Designing a minibinder against a MarR family regulator

An arginine, long and positively charged, stands out on a target helix at this site, amid glutamines, small nonpolar residues and other charged side chains. The target is a MarR family winged helix-turn-helix transcriptional regulator from Faecousia, possibly just one domain of it. All structures and outcomes here are model predictions, untested in the laboratory.

Target sequence: MHEYRSPALKRLNCLLSEMDAAYHEAAQRQGQNDSTSRILYALCELGSPASLRAVCESTGLSKQTVNSALRKLEADGILYLEPSGARSKRVCLTEAGLRVADATAGRLIRLENSIFDEWPAEDVQQYLGLMERYLQAFRCRLPELGGQE

Starting binder, 74 residues: MSLVDEIIEILERVIKDEANKEEARRQLRAAEGDPELAVAVGLYLLYRLGRGEGVPLKELDKIADEIMRAARER

The predicted pose of the binder on its target:
């Protein structure tokens, strides 16, 4: 069998997996499943109201997963959807939803901000820049994996 | 009485299913000593479990106000 991974790629994969596990635990500590946590997080970042498109893009979740979670949250009284033009919708937190979102996702965002606040600004910019460079390179190379252009 | 104990009592005024009560107690106990988390967990469980039991939204909003008041008074 080939040895597939370089040491760097192995380390990257471990870090990504550990980050996923840490965020899952954060959601669990706050009594939320991952989809709910990600949607409320997106709404804190984007502000409420936010377009449905922006919520899908911010969460990185499939449209089907987002729609299912939004129906549940709407039934629970946390948010509602309203028309925003002929073919678009926006997601609006209720007053209860604002309280829940701030206390859960907002608290997580404040924790994340505090982590970066302890770093030199140059290190934060380097970290983000290198992540963007890797993502950009990978996206450019995706067509090499096959399928029609 | 702790804030968590008070939130549990407030929730149990409207959450009647025994399995839901047990879940609420378990999650709220895990937030013991963390008032902000206790409020967050309490509010989310209130709406999720209460709506699941068919409690009217207006009643849930009133209970949410009670949870917020309990936290402020500490």
């Amino acid at each position: 069998m080939h040895e597939y991974r370089s040491p760097a790629l192995k380390r990257l994969n471990c870090l990504l997996s550990e980050m996923d596990a840490a965020y899952h635990e954060a959601a669990q500590r706050q009594g939320q499943n991952d989809s709910t946590s990600r949607i409320l997080y997106a709404l804190c970042e984007l502000g409420s109201p936010a377009s449905l498109r922006a919520v899908c893009e911010s969460t990185g979740l499939s449209k089907q997963t987002v729609n299912s979670a939004l129906r549940k949250l709407e039934a629970d009284g946390i948010l509602y959807l309203e028309p925003s033009g002929a073919r678009s919708k926006r997601v609006c937190l209720t007053e209860a939803g604002l309280r829940v979102a701030d206390a859960t996702a907002g608290r997580l965002i404040r924790l994340e901000n505090s982590i970066f606040d302890e770093w030199p600004a140059e290190d934060v910019q380097q970290y983000l820049g290198l992540m963007e460079r890797y993502l950009q390179a990978f996206r450019c190379r995706l067509p090499e994996l096959g399928g029609q252009e | 009485m702790s804030l968590v104990d008070e939130i549990i009592e407030i929730l149990e005024r409207v959450i009647k299913d025994e399995a839901n009560k047990e879940e609420a107690r378990r999650q709220l106990r895990a937030a013991e000593g963390d008032p902000e988390l206790a409020v967050a967990v309490g509010l989310y469980l209130l709406y999720r479990l209460g709506r699941g039991e068919g409690v009217p939204l207006k009643e849930l909003d009133k209970i949410a106000d009670e949870i917020m008041r309990a936290a402020r008074e500490r």

The binder meets the target mainly through helix 3, supported by helix 4. Mutations always belong to the binder, and the residues they touch belong to the target. Each candidate is made from, and compared with, the incumbent, the best design so far.

What do E36A and Y47S do in helix 3? E36 grazes the target's R107, while Y47 rests against I78 and A96.

Result: The candidate ranks far worse, and the model cannot place it reliably. Serine is probably too small to cover the nonpolar patch under the tyrosine ring, though losing the glutamate may also matter.

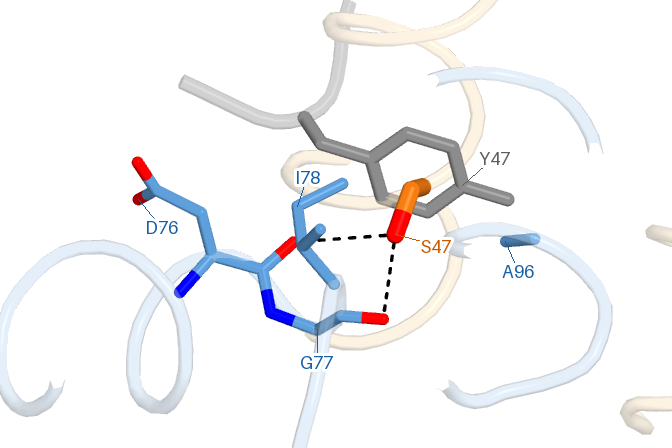
Y47S beside D76, G77, I78 and A96, with the old side chain gray, the new one orange and target residues blue. Only one of the repeated predictions is pictured each time, with dashes for its possible hydrogen bonds; the text counts only contacts that most of the models share.

How does the binder fare with Y44F, Y47H and A64E? Y44 lies against G31, Q32, T36 and V100, Y47 against I78 and A96, and A64 brushes R99.

Result: Predicted affinity decreases sharply, and no dependable binding position emerges. A missing hydroxyl, a smaller and more polar ring, or the added charge could each be responsible.

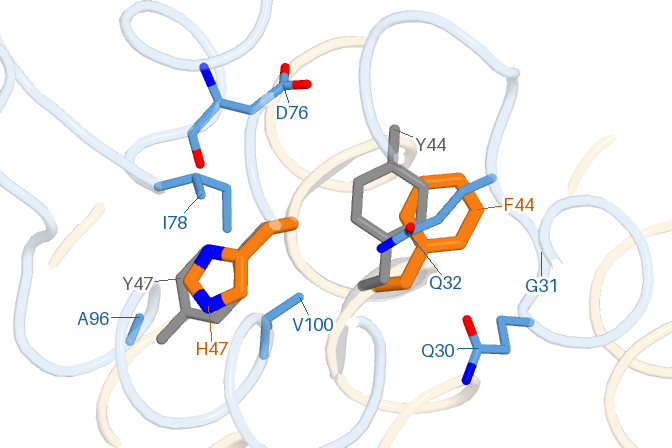
Y44F and Y47H with target Q30, G31, Q32, I78, A96 and V100.

What follows from R48T, L57P and M68L? R48 lightly touches K72 and D76, L57 sits against G77, and M68 skims R99.

Result: The set is predicted to be very harmful, leaving the complex uncertain. Proline lacks the backbone hydrogen a helix uses, so it may disturb helix 4.

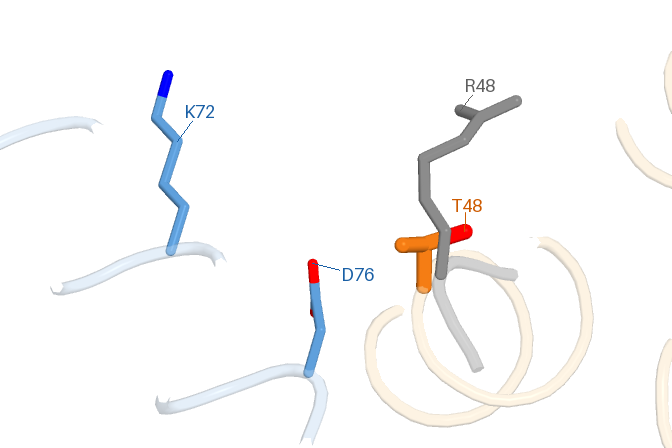
R48T near target K72 and D76.

What if E36A is paired with A64V? The original residues just reach R107 and R99, respectively.

Result: This candidate ranks far worse and has no reliable placement. Such faint contacts explain little, but both candidates with E36A fare badly, hinting that an acid near R107 is useful.

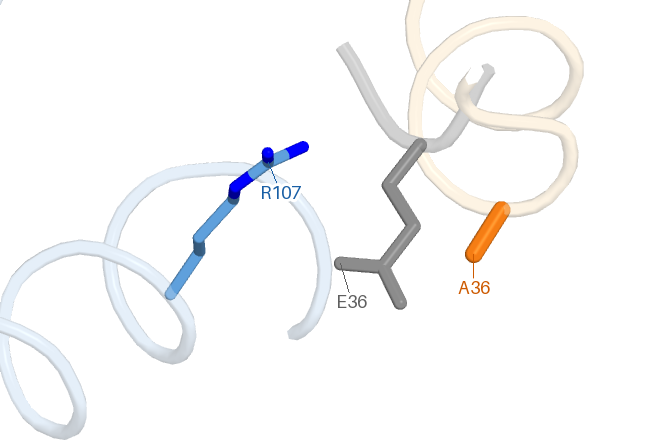
E36A near target R107.

What comes of R13K, K21R and Y44T? R13 and K21, in helices 1 and 2, have no lasting target contact, whereas Y44 covers G31, Q32, T36 and V100.

Result: Predicted affinity increases, and this becomes the incumbent. T44 stays against G31 and Q32 and hydrogen-bonds to Q32, while the binder's R48 gains a hydrogen bond to the G31 backbone. A small hydroxyl-bearing side chain plausibly suits this polar loop, although the three mutations share the credit.

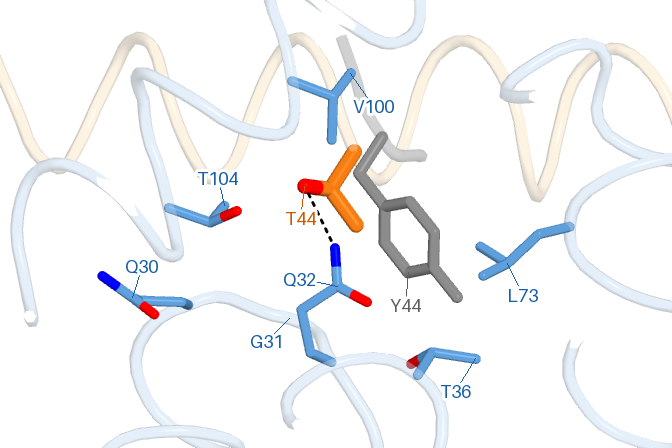
Y44T among target Q30, G31, Q32, T36 and V100.

How do L57P and D65E affect helix 4? L57 leans on G77, and D65 forms a salt bridge with R99.

Result: The pair ranks far worse. Both positions lose their hold on the target, though the binder's L43 now meets V100. Proline may distort the helix, and the longer glutamate may misplace its charge.

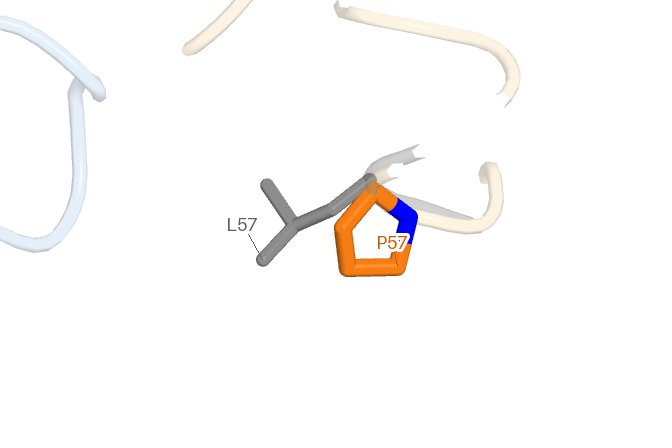
L57P, with no target residue close enough to draw.

What about T44I with D65Q? T44 touches G31 and hydrogen-bonds to Q32, and D65 pairs with R99.

Result: A large decrease in affinity is predicted, with no trustworthy arrangement of the partners. Isoleucine's side chain cannot hydrogen-bond and glutamine is uncharged, so two polar attachments are probably weakened together.

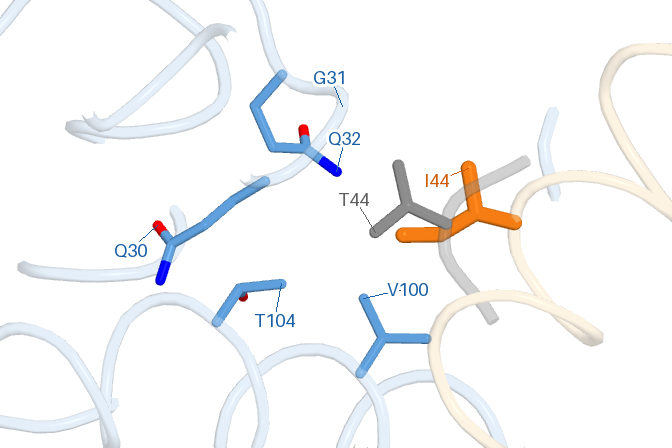
T44I beside target Q30, G31, Q32, V100 and T104.

What happens with D34W, L37W and R48F? D34, in a loop, forms a salt bridge with R107, L37 lies against Q30, and R48 hydrogen-bonds to the G31 backbone.

Result: These aromatics are predicted to be very harmful, and the binder finds no clear seat. They cannot reproduce the charged side chains' interactions, and their bulk may crowd the interface.

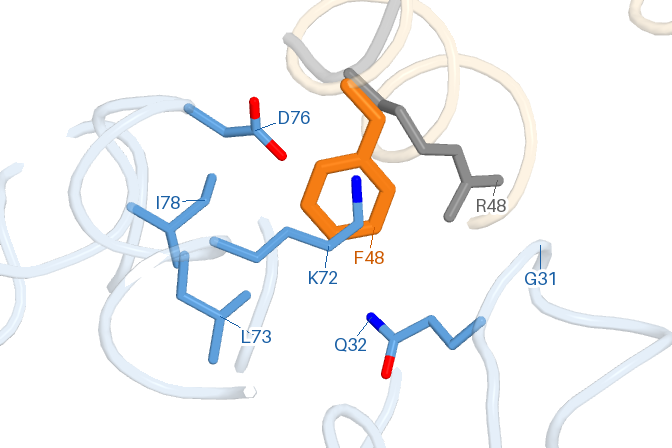
R48F near target G31, Q32, K72 and D76.

What is the effect of R51K and M68P? R51 hydrogen-bonds to the A75 backbone and rests on D76, while M68 has no persistent contact here.

Result: The candidate ranks far worse, its placement unresolved. Lysine keeps the charge but lacks arginine's broad hydrogen-bonding tip, and proline may kink helix 4.

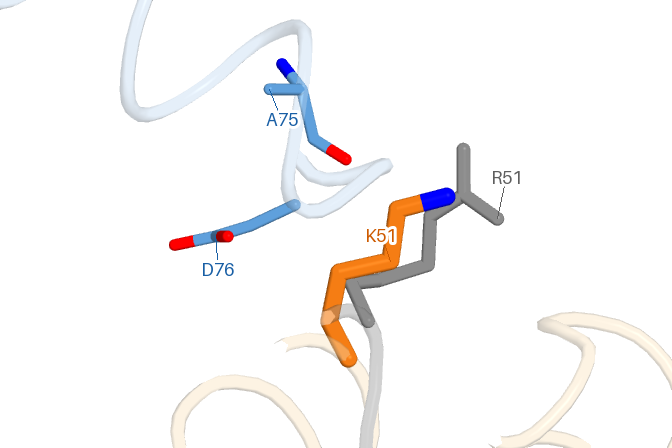
R51K beside target A75 and D76.

What do I63A and A70R bring? Both positions lie in helix 4, without regular target contact.

Result: The pair is predicted to be helpful and joins the incumbent. Neither new residue engages the target, so contacts do not explain the gain. Alanine and arginine both favor helices, which may contribute.

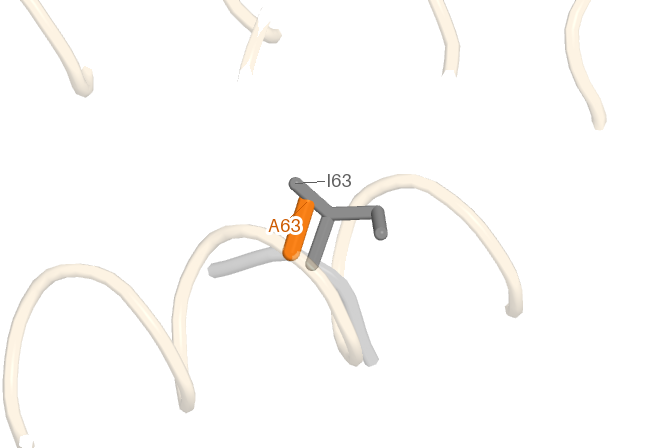
I63A, with no target residue within drawing range.

How does D34E with A64W compare? D34 pairs with R107, and A64 is only just in touch with R99.

Result: Predicted affinity falls steeply, and the model settles on no convincing complex. Tryptophan may not fit where alanine does, or the longer acid may misalign the salt bridge.

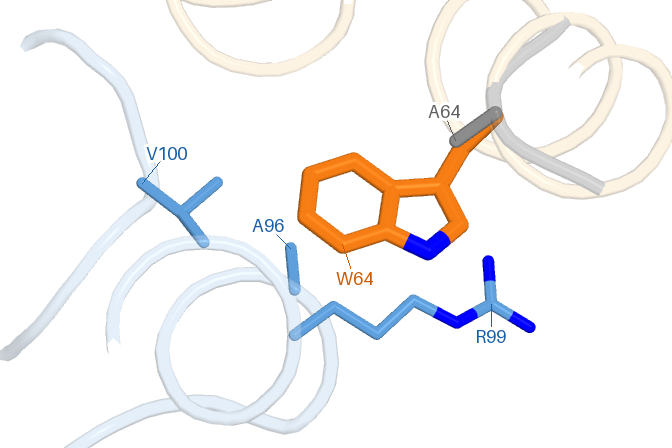
A64W near target A96, R99 and V100.

Where do Q27L and I67V lead? Q27, in helix 2, brushes Q28 and G31, while I67, in helix 4, makes no sustained contact.

Result: This candidate ranks better and takes over as incumbent. L27 keeps the same light touch and V67 adds none, so the benefit may arise within the binder's own fold.

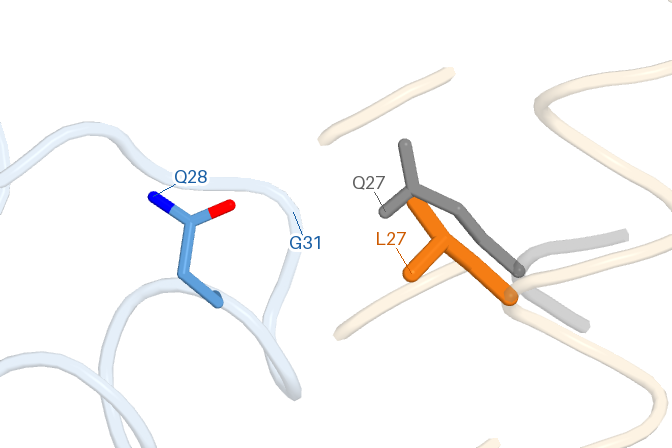
Q27L near target Q28 and G31.

What of L27F together with R51K? L27 grazes Q28 and G31, and R51 holds the A75 backbone beside D76.

Result: The combination is predicted to be very harmful, with no credible docking position. R51K again accompanies a large loss, suggesting that charge alone is insufficient, although the phenylalanine could also interfere.

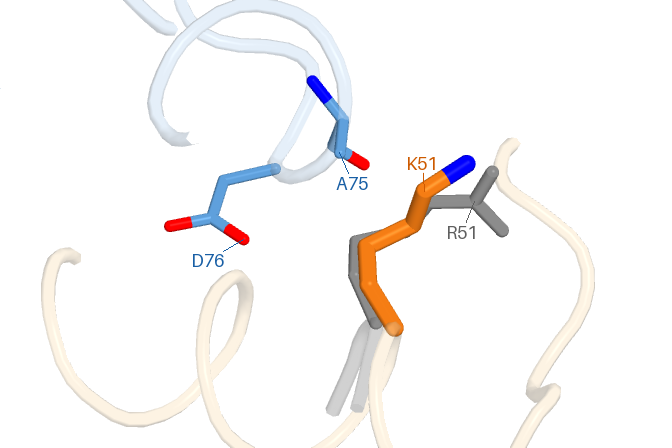
R51K alongside target A75 and D76.

What changes with D5E, A30E and G52K? These positions, in helices 1, 2 and 3, have no consistent target contact.

Result: The candidate ranks about level, so the incumbent stays. The new residues add no contacts, and the binder's Y47 loses a contact with V100 that it has picked up since the start.

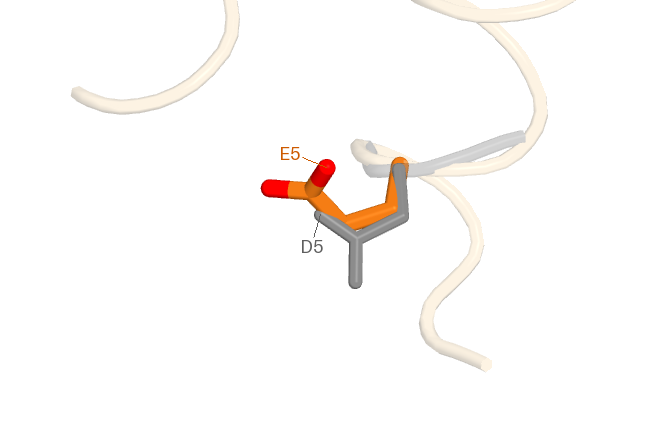
D5E, with no target residue near enough to show.

And what do A30E and G52K do by themselves? Neither original residue holds on to the target.

Result: They are predicted to be harmless but bring no clear gain, and are not kept. Both remain off the interface, where solvent can presumably accommodate their charges.

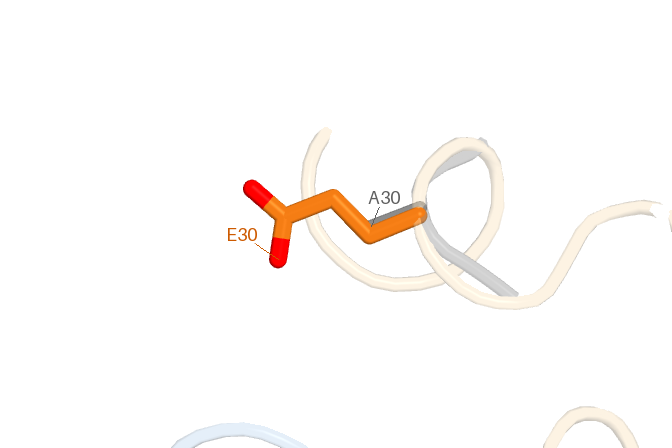
A30E, with no target residue in range.

How do D34W, E36D and V41E play out? D34 and, by now, E36 both form salt bridges with R107, while V41 sits against Q30.

Result: Predicted affinity decreases greatly, and the binding position becomes doubtful. Removing one acid and shortening the other likely loosens the grip on R107, while V41E puts charge into a close-packed contact.

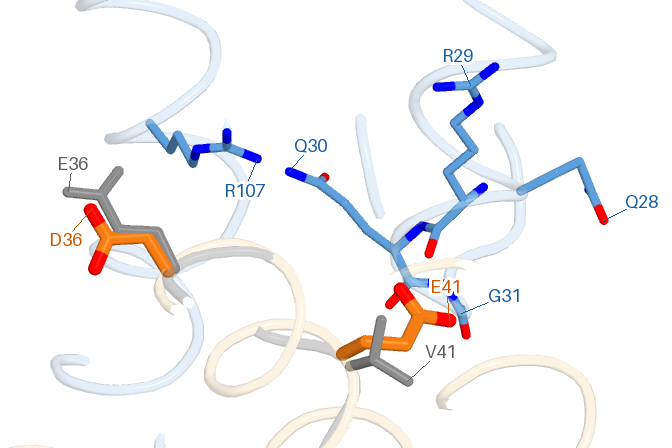
E36D and V41E with target Q28, R29, Q30, G31 and R107.

What do L27T, E36Y and M68D produce? L27 skims Q28 and G31, E36 lies along R107 in a salt bridge, and M68 just reaches R99.

Result: The candidate ranks far worse and cannot be placed with confidence. Tyrosine cannot supply the negative charge facing R107, a plausible cause that is not separable from the other mutations.

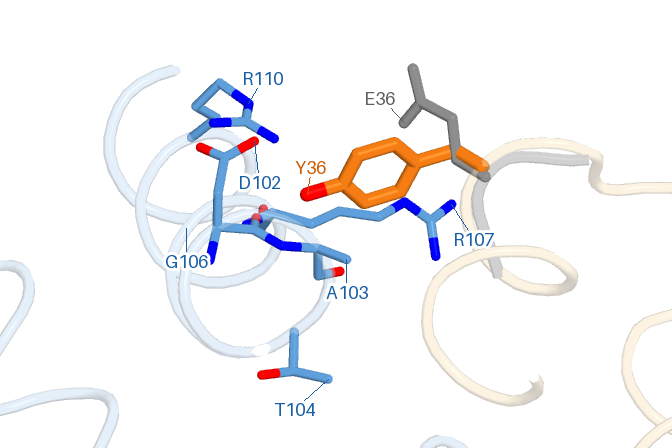
E36Y near target A103, T104, R107 and R110.

The best design overall carries R13K, K21R, Q27L, Y44T, I63A, I67V and A70R. It ranks far better than the start, and its predicted interface is confident.

Final sequence: MSLVDEIIEILEKVIKDEANREEARRLLRAAEGDPELAVAVGLTLLYRLGRGEGVPLKELDKAADEVMRRARER

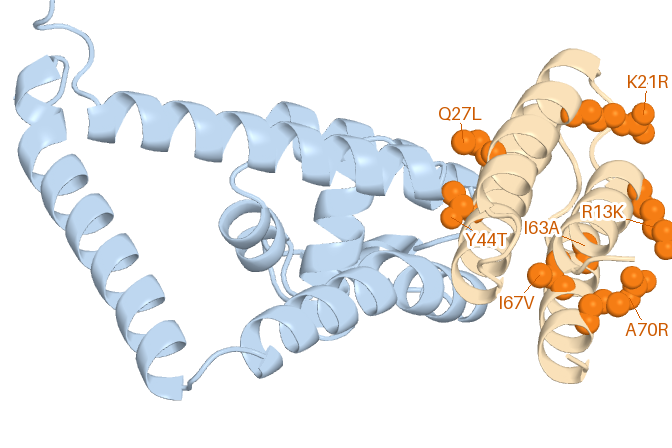
The final complex, with the target pale blue, the binder pale orange and side chains that differ from the start as orange spheres.

What does this target want from a binder? The predictions favor acids facing its arginines: D34 and E36 at R107, and D65 at R99. Along helix 3, they favor nonpolar L37 and V41 against Q30, small A40 against A103 and T104, L43 against R99, and the Y47 ring over I78, A96 and V100. In helix 4, L57 covers G77. Exposed target backbone suits hydrogen-bonding side chains, with T44 reaching Q30 in the final model while lying against G31 and Q32, R48 reaching G31, and R51 reaching A75.

The predictions argue against removing or resizing those acids, lysine at binder position 51, proline in helix 4, and bulky aromatics at 34, 37, 48 or 64. These warnings are inferences, since every mutation comes with others. Positions with little or no target contact also deserve attention, as they account for most of the retained mutations.